Editing a minibinder against a bacterial DNA-binding protein

The target was the single-stranded DNA-binding protein of Enterococcus plantarum.

Target sequence: MERGSLMNADNLVVLNGRLTKEVDLRYSQNGNAVAKFTVAVSRSRKEQDGSRKADFHNCIAFLKTAEIIADHFIKGSMIGIVGELQDNNYEKDGVKHYNKQIVVDTFGFRESRASSDN

Starting binder: DSFAVYFASSGLSPEAYAALQSLLGRYARAFRRGESDEDVIALLRAYRGEIESLPVSDDEKRFLVFAIRALIERLERRIARQ

Here is the predicted structure of the unmutated complex.
Amino acid sequence: MERGSLMNADNLVVLNGRLTKEVDLRYSQNGNAVAKFTVAVSRSRKEQDGSRKADFHNCIAFLKTAEIIADHFIKGSMIGIVGELQDNNYEKDGVKHYNKQIVVDTFGFRESRASSDN
Amino acid sequence: DSFAVYFASSGLSPEAYAALQSLLGRYARAFRRGESDEDVIALLRAYRGEIESLPVSDDEKRFLVFAIRALIERLERRIARQ
């Protein structure tokens, strides 16, 4: 059955979490903005020591979306992401990396205690 | 099922989390049933109307509305490419 394949061109990811560090904004040779950042999502359950584990999601955004994210979000900012999952496999220093990244389609602001100071 | 939905969120109340799951579940079900993009947009707009009555914070309502708008815009772009 190929029903899902025919009707579903979408690979949908929804994230709601916090930036782990400053957005890495760069520009291509054509002047097109590229932003890379990581969103941490805390798990709902606490560990024995009272801490919460987090899952980390590598995100990439392009063009106007990249610039707006870099301009408005800092380390610790809450962010909402809608996008799609893609492979991000590469080799660095002879080591192969088999990774996933989320290509941002749209982002949204979330209430953030840090944003009250900025 | 070739339609993949991944959802990860922290800081939502149980009610907001359930609402987001319901939204994404409706979206995924519509695609598995082969509903047109236009029909899915109509479903998303109807769900947006339900958000105002949810017992969730204004910030949580804004997040749910953001998710719905993002899905609608995604579908509108797909329609435009067809």
């Amino acid at each position: 059955m190929e029903r899902g394949s025919l009707m579903n061109a979408d690979n949908l990811v929804v994230l709601n979490g916090r930036l782990t560090k400053e957005v890495d904004l760069r520009y291509s040779q054509n002047g097109n903005a590229v932003a890379k950042f990581t969103v941490a999502v805390s798990r709902s359950r606490k560990e024995q020591d009272g801490s919460r584990k987090a899952d980390f999601h590598n995100c990439i955004a392009f063009l106007k979306t990249a610039e707006i994210i870099a301009d408005h979000f800092i380390k610790g900012s809450m962010i909402g992401i809608v996008g799609e999952l893609q492979d991000n496999n590469y080799e660095k220093d002879g080591v192969k990396h088999y990774n996933k990244q989320i290509v941002v389609d749209t982002f949204g602001f979330r209430e953030s205690r840090a944003s009250s100071d900025n | 099922d070739s339609f993949a939905v991944y959802f990860a969120s922290s800081g939502l109340s149980p009610e907001a989390y359930a609402a987001l799951q319901s939204l994404l579940g409706r979206y995924a079900r519509a695609f598995r049933r082969g509903e047109s993009d236009e029909d899915v947009i109509a479903l998303l707009r109807a769900y947006r109307g339900e958000i105002e009555s949810l017992p969730v914070s204004d910030d949580e309502k804004r997040f749910l509305v953001f998710a719905i708008r993002a899905l609608i815009e995604r579908l509108e772009r797909r329609i435009a490419r067809q």

Every structure and binding effect described here was predicted by computer, and none was measured.

The first trial combined Y6F and A67D in the binder. Y6, on the binder's strand, paired its backbone with target L12 and V14, lay against V13 and L15, and hydrogen-bonded to H57. A67, in the third helix, grazed target V82. The variant was predicted to bind far worse and could not be placed reliably on the target. Phenylalanine lacks tyrosine's hydroxyl, and aspartate probably put a charge in hydrophobic surroundings, but the two effects could not be separated.

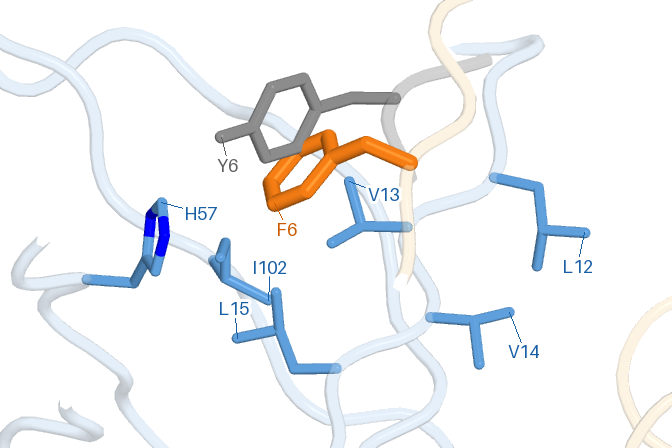
Y6F near target V13, L15 and H57, with the old side chain gray, the new one orange and target residues blue. Here and below, any dashes link polar atoms that lie close in one sampled model; the description keeps to bonds found in a majority of the models.

Trial 2 made Y27Q and F63N. Y27, in the first helix, hydrogen-bonded to target D10 and rested on target L12, while F63, in the third, lay against target N16 and R110. The modelled interface deteriorated sharply, leaving no trustworthy binding pose. Replacing both rings with smaller polar amides probably removed too much packing surface.

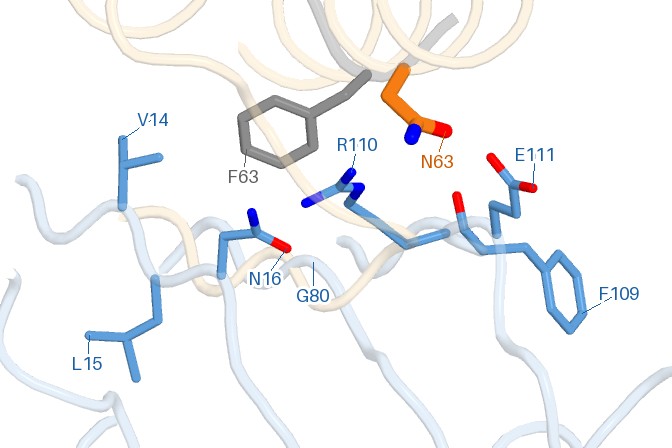
F63N, laid onto the earlier design's pose, near target V14, N16 and R110.

Trial 3 tested L12H, at a binder loop residue that only brushed target N16 and R110. Predicted binding was worse, and the binder's placement became uncertain. So light a contact hardly explained the loss, though the more polar histidine may have unsettled the loop.

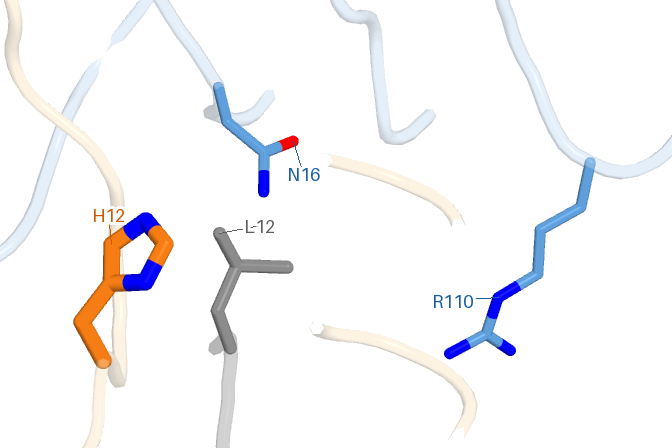
L12H beside target N16 and R110.

Trial 4 changed the same lightly engaged leucine with L12F. The modelled interface was essentially unchanged. F12 just reached target N16, and small gains and losses occurred elsewhere. The position apparently accepted a nonpolar ring more readily than a polar one, but the starting design remained the parent sequence.

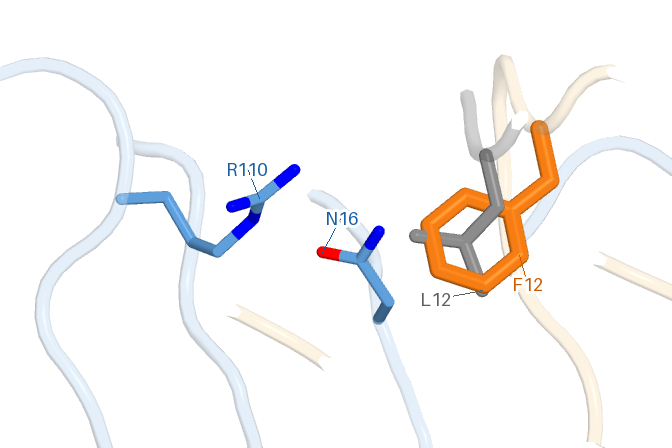
L12F beside target N16 and R110.

Trial 5 introduced S10E at the end of the binder's strand, where serine made backbone hydrogen bonds with target N16 and touched S42. The variant was predicted to bind better and became the parent sequence. E10 kept the backbone bonds, lay against target G17 and V41, formed a salt bridge with R18, and hydrogen-bonded to both the backbone and side chain of S42. Glutamate's length and charge probably let it reach partners that serine could not.

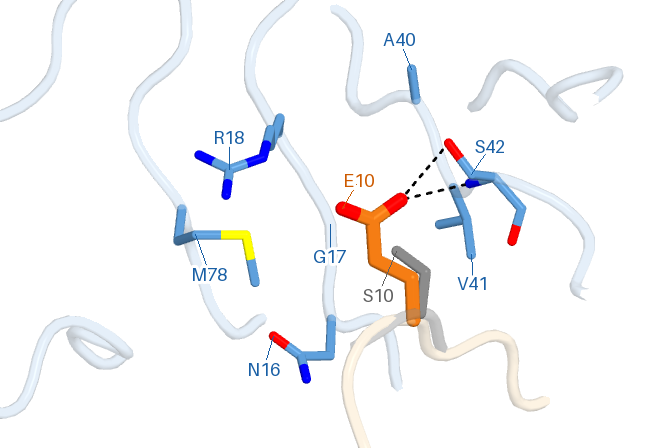
S10E among target N16, R18, V41 and S42.

Trial 6 paired E10S with F31I. Binder E10 held those links to target R18 and S42, and F31, in the first helix, rested on target A9. The modelled interface deteriorated. Serine lost the glutamate's polar links, and I31 only skimmed target D10. Undoing the previous gain was a likely cause, although the isoleucine may have contributed.

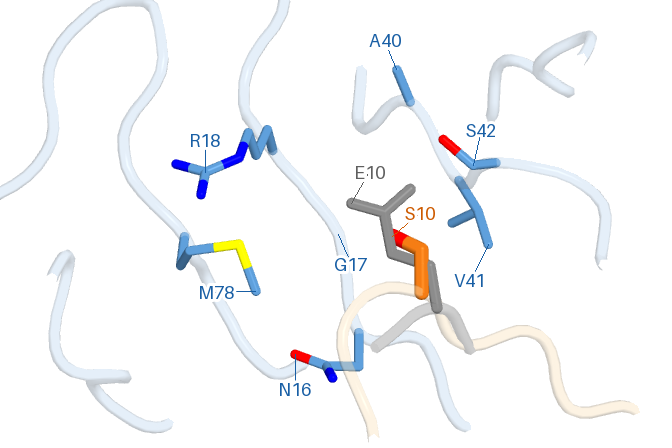
E10S among target N16, R18, V41 and S42.

Trial 7 brought together F7Y, L12F and D37Y. On the strand, binder F7 lay against target V14. Binder L12 brushed target N16 and R110, and D37, in the second helix, had no lasting contact. Predicted binding improved, and all three edits entered the parent sequence. Y7 still covered target V14, F12 grazed N16, and Y37 stayed clear of the target. Binder F63 gained contact with target V14, but E10 lost its salt bridge. These shifts did not clearly explain the gain, and L12F alone had been neutral.

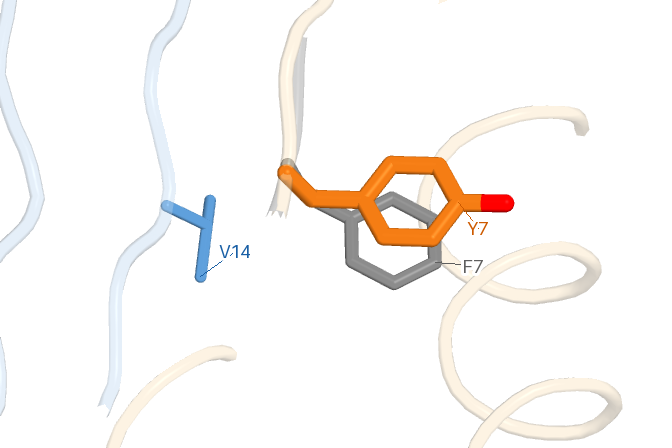
F7Y beside target V14.

Trial 8 made F31R and A67V. At this stage binder F31 made only glancing contact with target D10, as did A67 with target V14. The modelled interface improved, so both edits were kept. R31 formed a salt bridge with target D10, V67 settled against V14, and binder E10 regained its bridge to target R18. Either edit could have helped, one by complementing an acidic loop residue and the other by filling space over a hydrophobic strand.

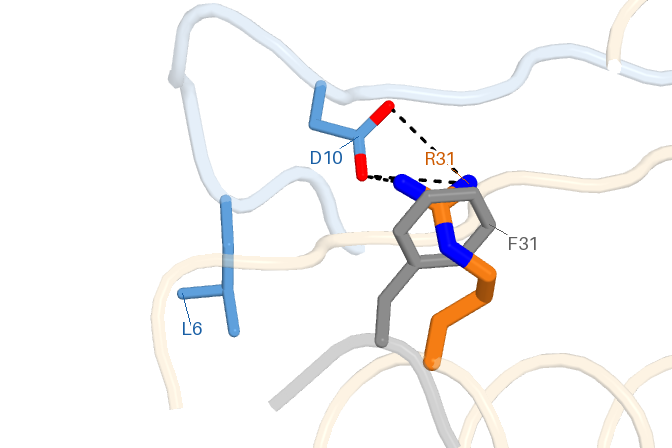
F31R near target L6 and D10.

Trial 9 tested R74I in the third helix, where arginine hydrogen-bonded to the backbone of target N11 and formed a salt bridge with E84. The variant was predicted to bind about as well as the parent sequence, which was retained. I74 gave up both links and leaned on target D105. Exposed polar bonds compete with water, so they may have been worth no more than the new packing.

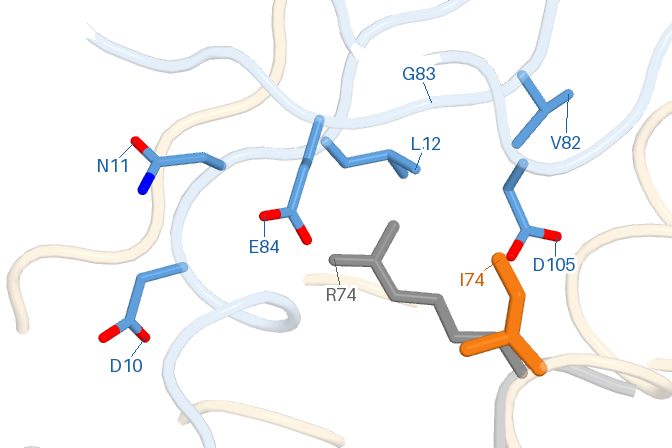
R74I near target N11, E84 and D105.

Trial 10 combined Y6I and S9A on the strand. Binder Y6 touched target V13, L15 and H57, and S9 hydrogen-bonded to target N16. The pair was predicted to bind worse. I6 preserved the backbone pairing and the contact with target V13 but no longer reached L15 or H57, while A9 lost the hydrogen bond. Binder E10 also loosened its hold on target S42. These losses may have added up, with no single one identifiable as the cause.

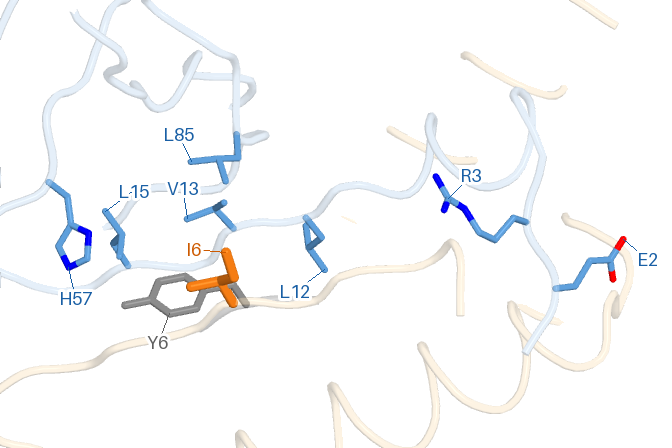
Y6I near target V13, L15 and H57.

Trial 11 made S2R, Y17Q and F66A. Neither S2, near the binder's start, nor Y17, in the first helix, had a lasting target contact. F66, in the third helix, spread across target G80, I81, V82, T106, F107 and G108. The modelled interface deteriorated severely. A66 lost the whole patch, R2 just reached target D10, and Q17 made no contact. The missing ring was the likeliest cause, since glycines leave a flat, open surface that a large aromatic can cover and alanine cannot.

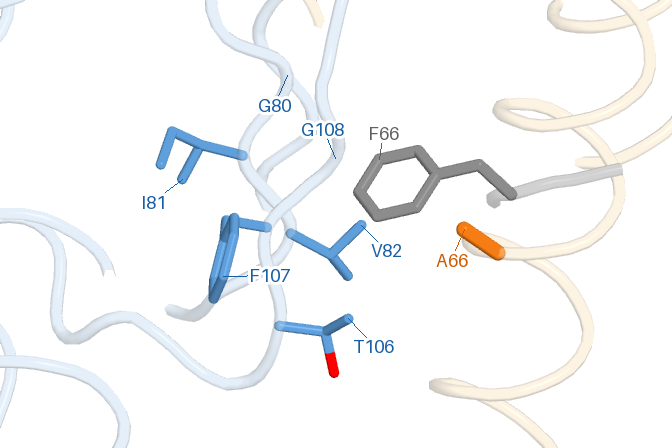
F66A over target G80, V82, T106 and G108.

Trial 12 applied Y7M to the binder tyrosine lying against target V14. Predicted binding held steady, and the edit was not adopted. Methionine made only slight contact with V14, suggesting that close packing by a ring was not essential here.

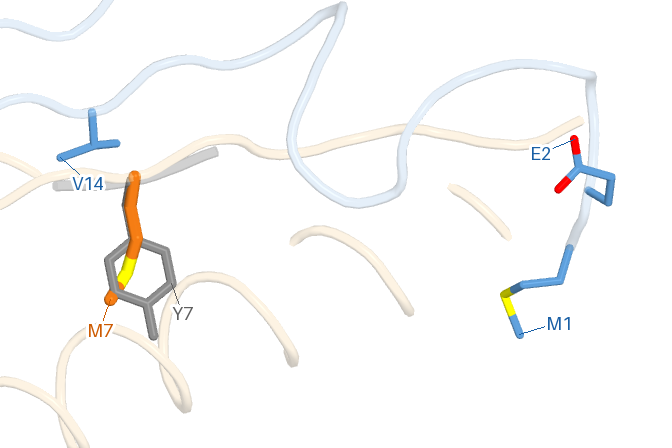
Y7M beside target V14.

Trial 13 paired F3V with Y6E. F3, in the loop before the binder's strand, rested on target D10, and Y6 contacted target V13, L15 and H57. There was no clear change in the modelled interface, and the parent sequence stayed. V3 still touched target D10, which binder R31 now also leaned on. E6 kept only the backbone bonds to target L12 and V14, so the strand pairing could apparently hold without the tyrosine ring.

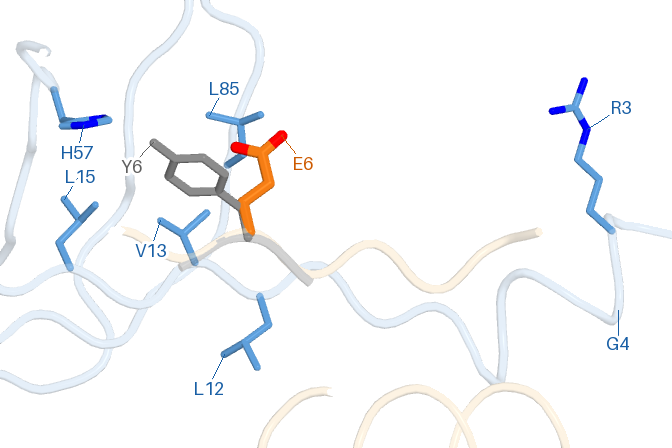
Y6E near target V13, L15 and H57.

Trial 14 made A4H and S9A. Binder A4, at the start of the strand, paired its backbone with target L12, and S9 hydrogen-bonded to target N16. This variant was predicted to bind better and took over as the parent sequence. H4 made backbone bonds with target D10 as well as L12, whereas A9 merely brushed N16 and V41. The extended pairing was a plausible source of the gain, although H4 was not tested alone. The serine's hydrogen bond appeared dispensable.

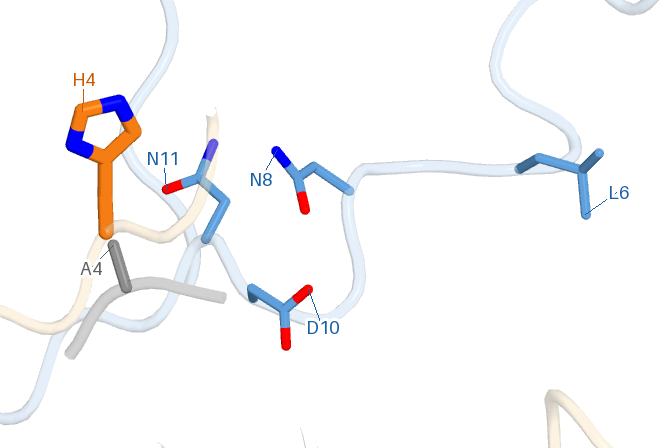
A4H near target N8, D10 and N11.

Trial 15 combined F3V and R62D. Binder F3 lay against target D10, and R62, in the third helix, had no persistent contact. Predicted binding stayed level, and neither edit was kept. V3 preserved the contact, while D62 came only marginally within reach of target R110, probably too loosely for the opposite charges to matter.

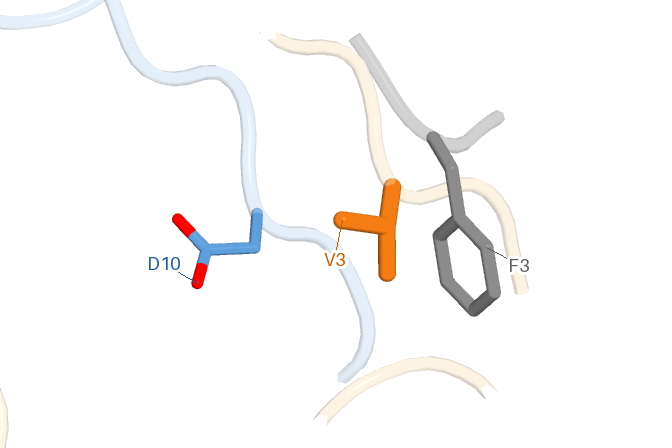
F3V beside target D10.

Trial 16 tested Y6E with L20M. Binder Y6 still contacted target V13, L15 and H57, while L20, in the first helix, made no regular contact. The modelled interface deteriorated. E6 again kept only its backbone bonds, M20 stayed off the target, and binder F66 lost touch with target I81. Because Y6E had been tolerated in trial 13, the difference may have come from L20M disturbing the binder's packing, the absence of F3V, or the changed parent sequence.

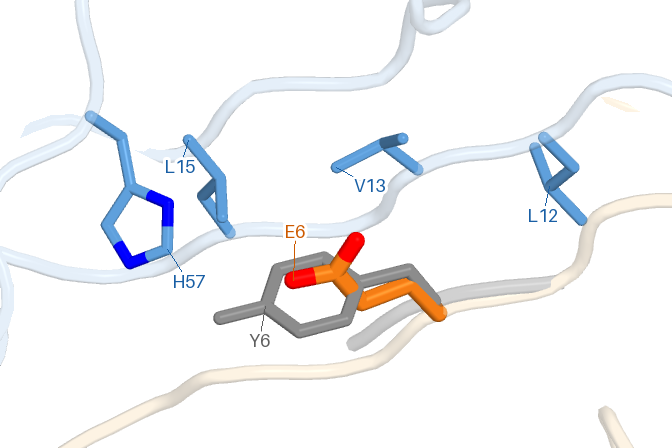
Y6E among target L12, V13, L15 and H57.

Trial 17 made Y6W and F66L, replacing the binder rings that met target H57 and the patch around G80 and G108. Predicted binding was much worse. W6 still touched target V13, L15 and H57 but lost the hydrogen bond to H57 and the backbone pairing with L12. L66 reached only target T106 and F107. As in trial 11, shrinking F66 probably left the flat patch poorly covered, though the bulky tryptophan may also have disturbed the strand.

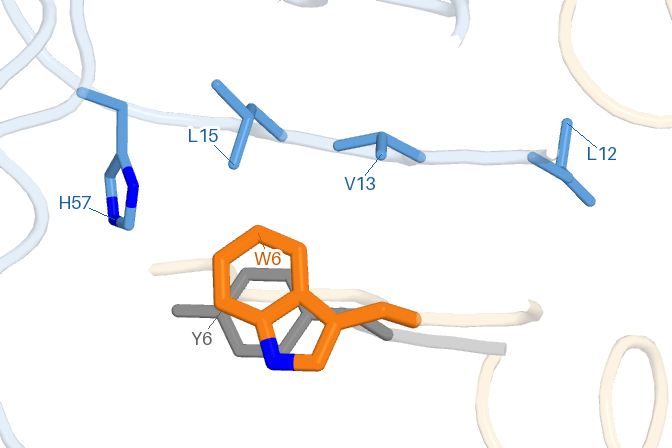
Y6W among target L12, V13, L15 and H57.

Trial 18 paired F12L with L24Q. Binder F12 now lay against target N16 and R110, and L24, in the first helix, against target V14. The modelled interface deteriorated steeply. Binder L12 only brushed its partners, while Q24 and F63 both lost contact with target V14. Leucine and phenylalanine had been equivalent at position 12 earlier, so the likelier cause was a polar glutamine disrupting the hydrophobic cluster around V14.

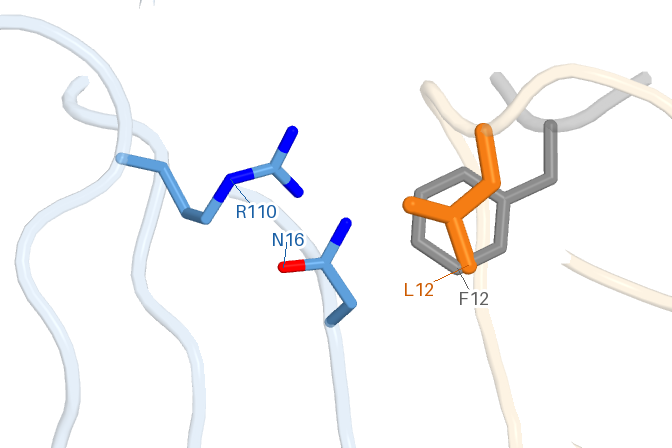
F12L beside target N16 and R110.

The best design overall came from trial 14 and carried A4H, F7Y, S9A, S10E, L12F, F31R, D37Y and A67V. It was predicted to bind far better than the starting design, with a confidently modelled interface.

Final binder: DSFHVYYAAEGFSPEAYAALQSLLGRYARARRRGESYEDVIALLRAYRGEIESLPVSDDEKRFLVFVIRALIERLERRIARQ

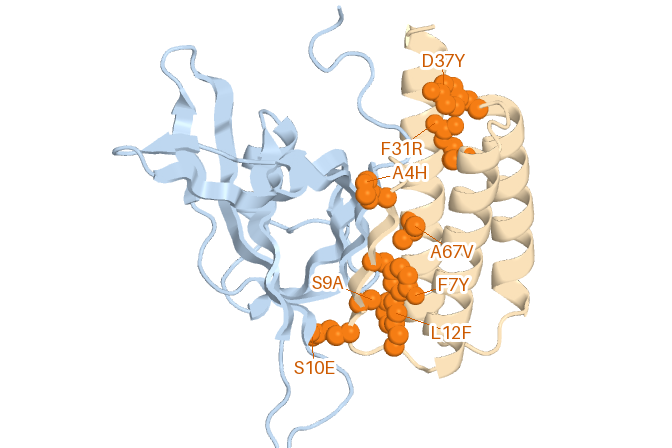
The final complex, with the target pale blue, the binder pale orange and side chains changed from the start as orange spheres.

Overall, the predictions favored a binder strand whose residues 4, 6, 8 and 10 paired through the backbone with the target from D10 to N16, with helices covering the adjacent hydrophobic surface. That surface was best served by a broad aromatic at binder position 66 over target G80, V82 and G108, by L24, F63 and V67 around target V14, and by Y27 and L71 against target L12. Tyrosine at binder position 6 fitted target V13, L15 and H57, and no variant replacing it did better, though it was not always required.

At the edges, the predictions favored glutamate at binder position 10, near target R18 and S42, the only gain traced to a single edit. Arginine at 31, facing target D10, and histidine at 4 belonged to favored pairs of edits. Binder positions 3, 7 and 74 tolerated substitution. The changes to avoid were histidine at binder position 12 and, on the evidence of combined edits, smaller side chains at 66 and polar or charged replacements at 24, 27, 63 and 67.